# A nanobody interface with an ABM domain-containing protein

The target was an ABM domain-containing protein from Pseudomonadaceae.

Target sequence: MQYAEEIHTAIRFAFDPERRQALLEGLAPRLAACLASHQGLLESSLEVGTDGDWLVQRSRWRSPQAAHQALGDGSCGAQLLGEAIWRYGARSVWFE

Starting nanobody binder, numbered sequentially along the chain: DVQLVESGGGVVQPGGSLRLSCVASGYTFVIYIMGWYRQAPGKEREKVAHIDPRGSTDYADSAKGRFTISRDESKNTVYLQMNSLRPEDTAAYYCRAYNQVFNYDYWGQGTLVTVSS

The predicted pose of the binder on its target:
Amino acid sequence: MQYAEEIHTAIRFAFDPERRQALLEGLAPRLAACLASHQGLLESSLEVGTDGDWLVQRSRWRSPQAAHQALGDGSCGAQLLGEAIWRYGARSVWFE
Amino acid sequence: DVQLVESGGGVVQPGGSLRLSCVASGYTFVIYIMGWYRQAPGKEREKVAHIDPRGSTDYADSAKGRFTISRDESKNTVYLQMNSLRPEDTAAYYCRAYNQVFNYDYWGQGTLVTVSS
């Protein structure tokens, strides 16, 4: 039985199809490694759009504080969300 | 860790235009709902415009048709283009960055806009 405090995050990346390889081969492994380095991560998966223009990183966290450690300001996750645009060429990134 | 700095305010005549800029620091700017608010002396601070990470916009009635909010993710900057300015637009204008997931709520220091004949 899971605690009532567990939360889910879904982060959508939108991009032109020409950027798909950069996001899948560059960004995605680094983001997975960042998230996995946090003990509060219970489950995470990457959904890849069949149209070639989106990805969604879905994660389940032990607590809001655990998600904050991984994705809040100053974290490796926050840096990688910015890099999705500035280094890897995504058009936008948001929490669903 | 997000810091917002507004610029572009000034004194203009009625009917004039100004473009406000808000430069954000921090990598997480790209996931924030960004907004412009204003406060005239003796009045409550009010929303002018919002723009979310997807580019979807929302305007106060007083701004519709005259003001345009936009964002440039590559420059960490949000803009407010203000056209057809009126004396009632005179206010301090504030940039806001908001993240509902972690309840971050950041405000800039403001830039003054004066519209006088």

All structures and binding outcomes here came from computation, and none were measured.

## The binder's loops against the target's helices

Phe102 to Ser in the binder, compared with the starting design, produced far looser predicted binding. The CDR3 phenylalanine had rested against the target's helical Ala67, His68 and Leu71 and the adjoining Gly72. With serine, the complex could not be modelled reliably, suggesting that a small polar group could not replace the ring. The starting sequence remained the working design.

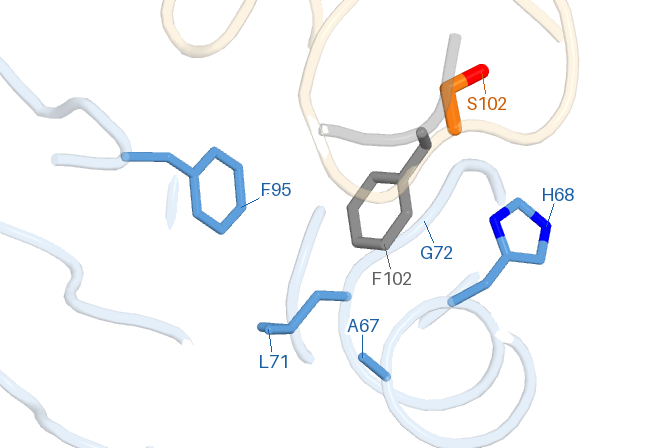
Binder Phe102 to Ser near target Ala67, His68, Leu71 and Gly72, with the old side chain gray, the new one orange and target residues blue. Only one of the repeated predictions is pictured each time, with dashes for its possible hydrogen bonds; the text follows the consensus of the predictions, so the two can differ.

The bottom line on the binder's Ile31 to Leu with Phe102 to Pro was much poorer predicted binding. Ile31, in CDR1, had touched the target's Leu81, Val93 and Phe95, bridging a helix and a strand. No dependable binding arrangement emerged. Losing the ring again might have been enough, so the leucine could not be judged separately.

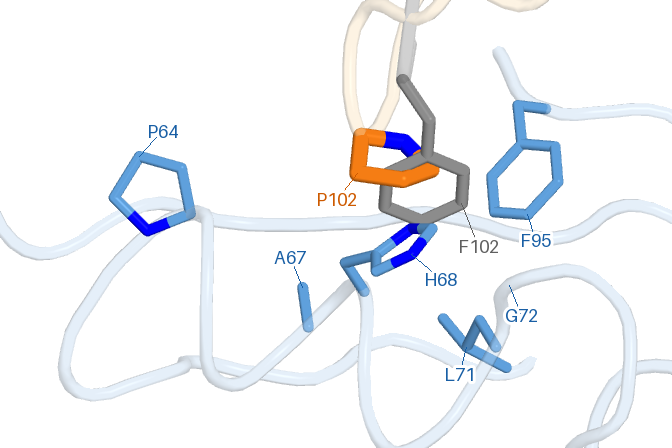
Binder Phe102 to Pro near target Ala67, His68, Leu71 and Gly72.

The binder's Val30 to Leu substitution seemed to hurt predicted binding badly. This CDR1 valine had leaned on Ile85 in a target helix, and the leucine version found no convincing position. Both side chains are hydrophobic, so shape or size probably mattered: leucine reaches farther and branches farther from the backbone.

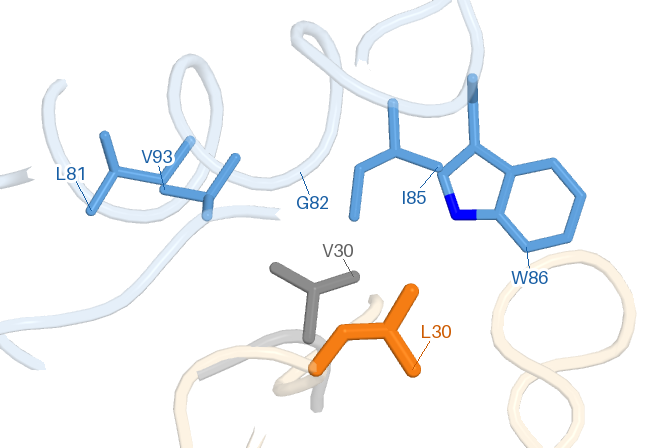
Binder Val30 to Leu near target Leu81, Gly82 and Ile85.

## CDR3 and the target's loop and strands

Tyr106 to Arg in the binder gave far weaker predicted binding than the working design. The CDR3 tyrosine had hydrogen-bonded to Asp73 in a target loop. Arginine can pair with aspartate, but no trustworthy complex formed in the model, leaving it unclear whether the lost ring or the new charge was responsible.

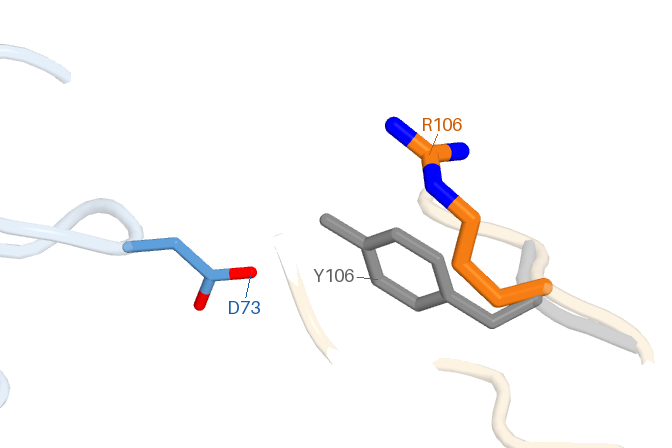
Binder Tyr106 to Arg beside target Asp73, with the variant laid onto the earlier design's pose.

For the binder's Phe102 to Lys, the result was much poorer predicted binding, again with no reliable placement. Lysine is long and partly hydrocarbon, but also flexible and charged. Together with the serine result, this suggested that the target surface around Leu71 needed a broad nonpolar partner.

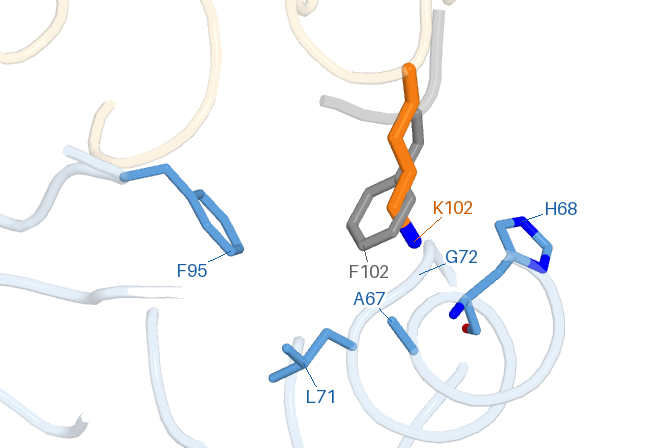
Binder Phe102 to Lys near target Ala67, His68 and Leu71, with the variant laid onto the earlier design's pose.

The binder's Asn99 to Arg substitution seemed to hurt modelled binding. This CDR3 asparagine had made no lasting target contact, whereas arginine formed a salt bridge with the target's Asp73 and a hydrogen bond to the backbone of its Leu71. These gains did not explain the decline, although stripping water from charged groups can cost more than pairing them returns.

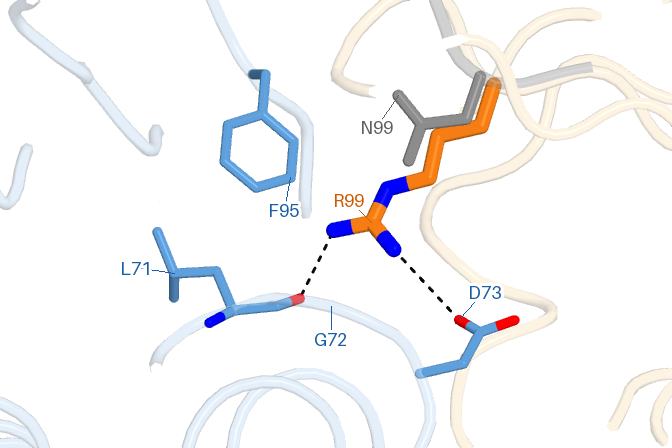
Binder Asn99 to Arg near target Leu71 and Asp73.

Val101 to Phe in the binder produced predicted binding roughly equivalent to that of the working design. The CDR3 valine had touched Phe95 on a target strand. Phenylalanine kept that contact and also reached the target's Thr9. The site evidently had room for a ring but offered little for it, and valine stayed.

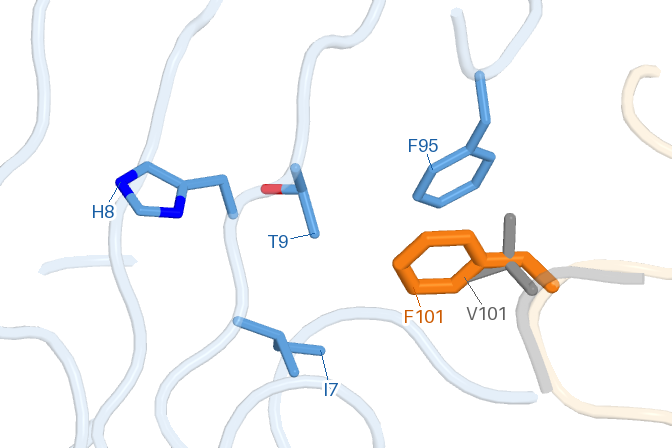
Binder Val101 to Phe near target Thr9 and Phe95.

## Polar and nonpolar contacts around the target's Ile85 and Asp73

The verdict on the binder's Val30 to Glu was far poorer predicted binding, with no credible complex. Glutamate is longer than valine and carries a charge that the target's nonpolar Ile85 could not offset. Like the leucine result, this pointed toward a compact hydrophobic residue here.

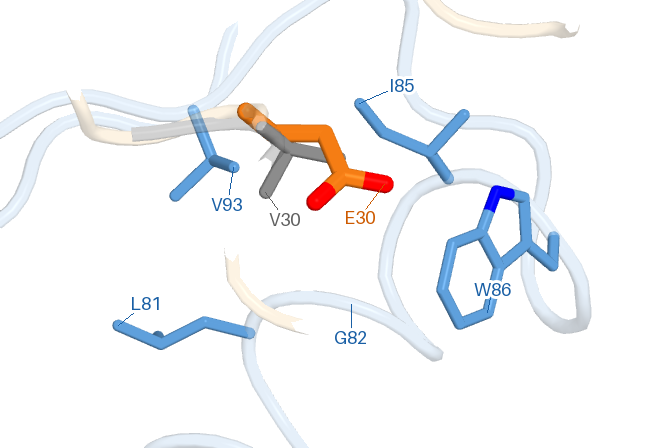
Binder Val30 to Glu near target Leu81, Ile85 and Val93.

Combining Val30 to Ser with Tyr104 to Arg in the binder seemed to hurt predicted binding severely. The CDR3 tyrosine had lain against the target's His68, Gly72 and Asp73, hydrogen-bonding to His68 and the Asp73 backbone. Serine, meanwhile, offered less nonpolar surface to the target's Ile85. The binder's position became uncertain, and neither substitution could be singled out.

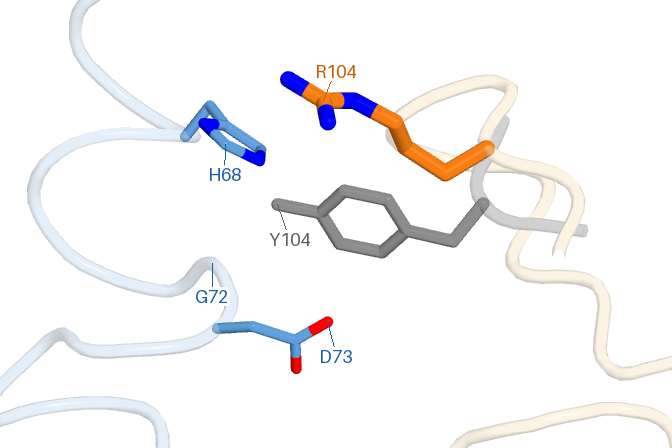
Binder Tyr104 to Arg near target His68, Gly72 and Asp73.

Thr28 to Asn with Tyr32 to Glu, both in the binder's CDR1, produced looser predicted binding than the working design. Both original residues had hydrogen-bonded to the target's Asp73, and the threonine had also touched its Ala78. Asparagine instead met the target's Trp86, while glutamate made no steady contact and might have been repelled by Asp73. The binder's Tyr104 also lost its hydrogen bond to the target's His68. Losing these polar partners plausibly explained the decline.

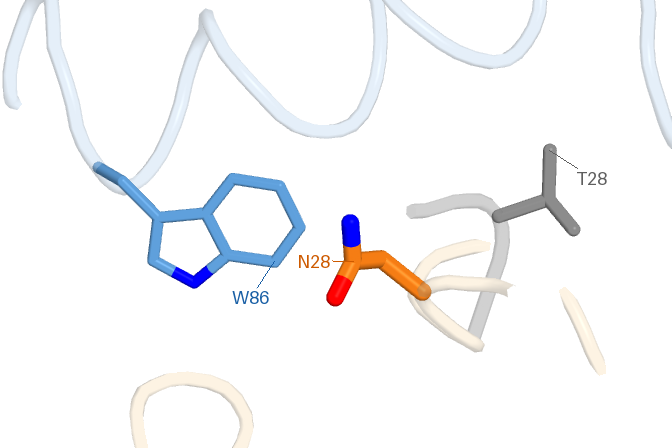
Binder Thr28 to Asn near target Trp86, with the old binder laid onto the new pose.

The bottom line on the binder's Tyr27 to Val was improved predicted binding, and this became the working design. The CDR1 tyrosine had rested on the target's Gln79 and Trp86, whereas valine only grazed its Asp73. Nearby, the binder's Thr28 gained a backbone hydrogen bond to Asp73, Tyr32 settled against that same aspartate, and Phe102 reached the target's Phe95. Some contacts disappeared, including the hydrogen bond from the binder's Tyr106. Removing the bulky ring probably let CDR1 seat more favorably.

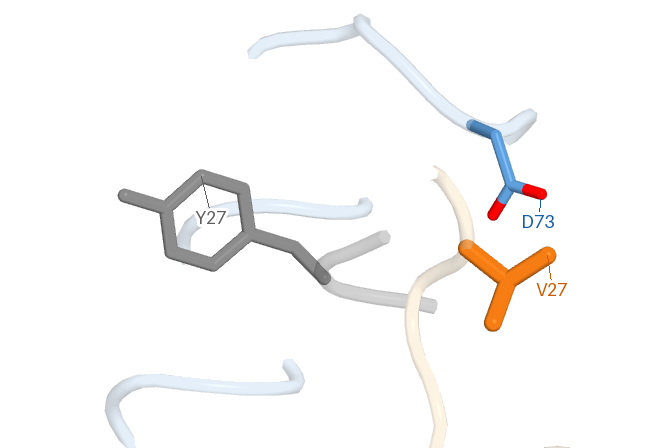
Binder Tyr27 to Val near target Asp73, with the old binder laid onto the new pose.

## Around the target's Phe95 and the binder's CDR1

The binder's Val101 to Glu substitution seemed to do little to predicted binding and was not kept. Glutamate still touched the target's Phe95, although the binder's Phe102 no longer did. With valine, phenylalanine and glutamate all tolerated, this position was probably partly exposed to water.

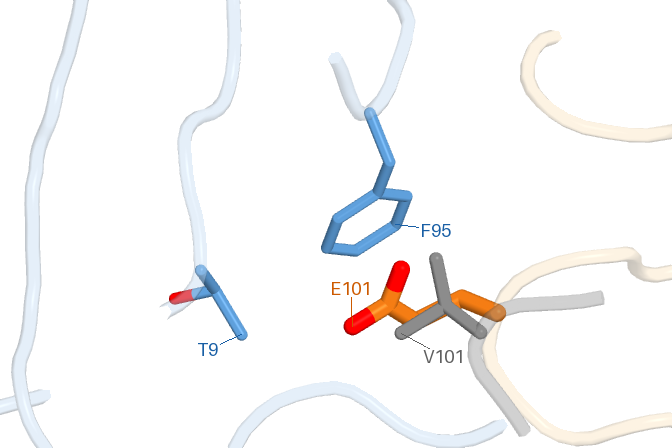
Binder Val101 to Glu near target Thr9 and Phe95.

Val27 to Tyr with Thr28 to Phe in the binder produced weaker predicted binding than the working design. The restored tyrosine returned to the target's Trp86, and phenylalanine lay against its Gly74 and Ala78. The threonine's hydrogen bonds to the target's Asp73 vanished, though the binder's Tyr106 regained its own. Because this also reversed a favorable substitution, the phenylalanine's share of the loss was unknown.

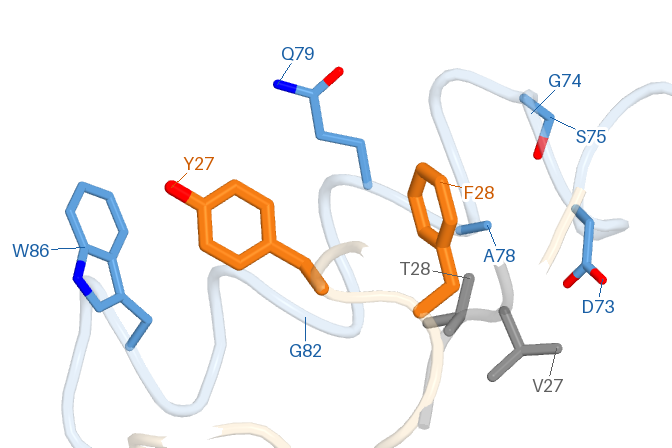
Binder Val27 to Tyr and Thr28 to Phe near target Asp73, Gly74, Ala78 and Trp86.

For the binder's Tyr32 to Leu, the outcome was poorer predicted binding. Tyrosine had both pressed against the target's Asp73 and hydrogen-bonded to it. Leucine, shorter and without a hydroxyl, held no consistent target contact. Made alone, this substitution supported a role for tyrosine's reach and polar tip.

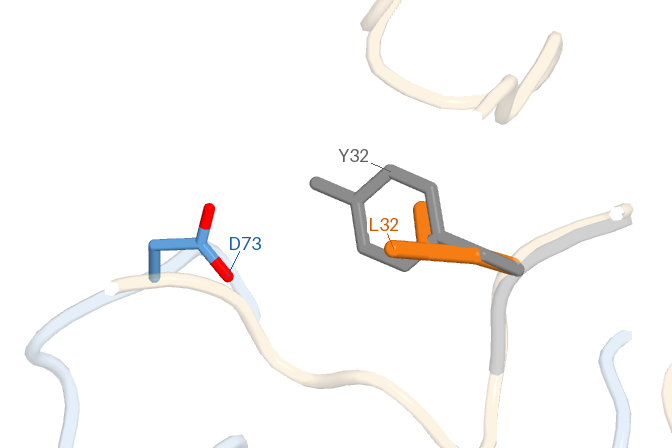
Binder Tyr32 to Leu beside target Asp73.

The binder's Ile31 to Asn substitution seemed to hurt modelled binding greatly. Isoleucine had nestled against the target's Leu81 and Phe95, while asparagine only brushed these and Val93. The binder's Val30 picked up the target's Leu81 and Gly82, but Thr28 lost its hold on the target's Asp73 and Ala78. A polar amide on this nonpolar patch apparently unsettled the surrounding loop.

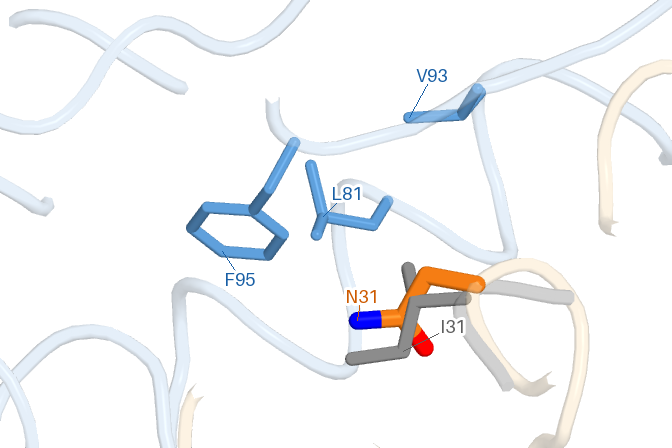
Binder Ile31 to Asn near target Leu81, Val93 and Phe95.

## The target's strand and loop against the three CDRs

Ser56 to Asp with Asn99 to Gln in the binder produced tighter predicted binding, and both entered the working design. Position 56, in CDR2, made no steady target contact with either residue. Glutamine lay against the target's Phe95, which the shorter asparagine had only skimmed. The binder's Gln100 gained a hydrogen bond to that residue's backbone, while Tyr104 lost its bond to the target's Asp73 backbone. A closer fit to the strand was a plausible cause, but neither substitution was tested alone.

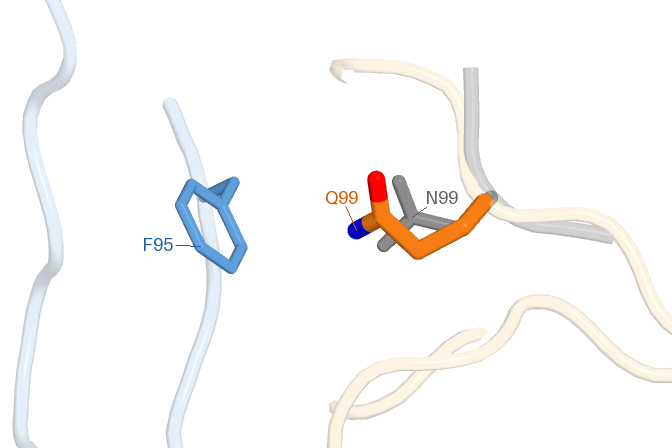
Binder Asn99 to Gln beside target Phe95.

The verdict on the binder's Tyr32 to His with Arg54 to Lys was far poorer predicted binding. Histidine kept a hydrogen bond to the target's Asp73 but lost tyrosine's close packing, and the CDR2 lysine touched the target's Trp94 as arginine had. The binder's Thr28 lost its contacts with the target's Asp73 and Ala78, while Val30 and Ile31 gained nonpolar neighbors. CDR1 appeared to have shifted, though either substitution could have contributed.

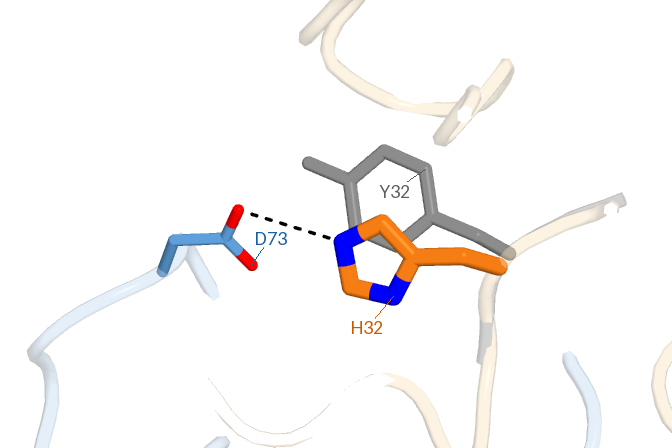
Binder Tyr32 to His beside target Asp73.

The binder's Tyr104 to Asn substitution seemed to help predicted binding and was kept. Tyrosine had touched and hydrogen-bonded to the target's His68, whereas asparagine scarcely reached its Asp73. The contacts did not explain the gain, though they suggested that the His68 hydrogen bond was dispensable.

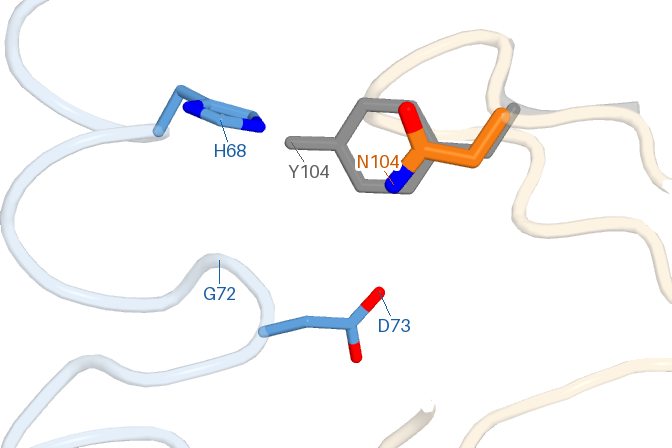
Binder Tyr104 to Asn near target His68, Gly72 and Asp73.

## What the target wanted from a binder

The best design carried Tyr27 to Val, Ser56 to Asp, Asn99 to Gln and Tyr104 to Asn. It had a confidently modelled interface and was predicted to bind far better than the start.

Final binder sequence: DVQLVESGGGVVQPGGSLRLSCVASGVTFVIYIMGWYRQAPGKEREKVAHIDPRGDTDYADSAKGRFTISRDESKNTVYLQMNSLRPEDTAAYYCRAYQQVFNNDYWGQGTLVTVSS

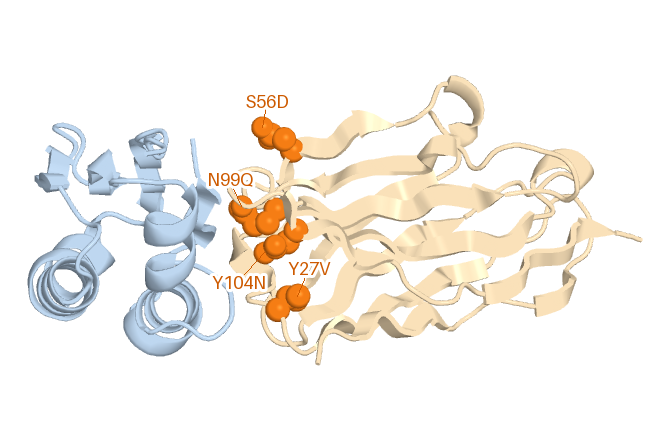
The whole final complex, with the target pale blue, the binder pale orange and side chains that differ from the start as orange spheres.

The predictions favored well-fitted nonpolar side chains at three binder positions: aromatic Phe102 against the target's Ala67, His68, Leu71 and Phe95; Ile31 against its Leu81 and Phe95; and compact Val30 against its Ile85 and Val93. They also favored neutral hydrogen-bond donors, the binder's Thr28 and Tyr32, at the target's Asp73.

Elsewhere in the binder, the models preferred residues smaller than tyrosine at 27 and 104 and tolerated varied chemistry at 101. Gln99, kept alongside Asp56, lay on the target's Phe95, while the binder's Pro53 and Arg54 covered the target's Trp94, though their importance was not isolated.

The predictions argued against polar or charged replacements at binder positions 30, 31 and 102, a longer side chain at 30, and giving up Tyr32. They also disfavored arginine at 99 or 106, despite the acidic target residue nearby.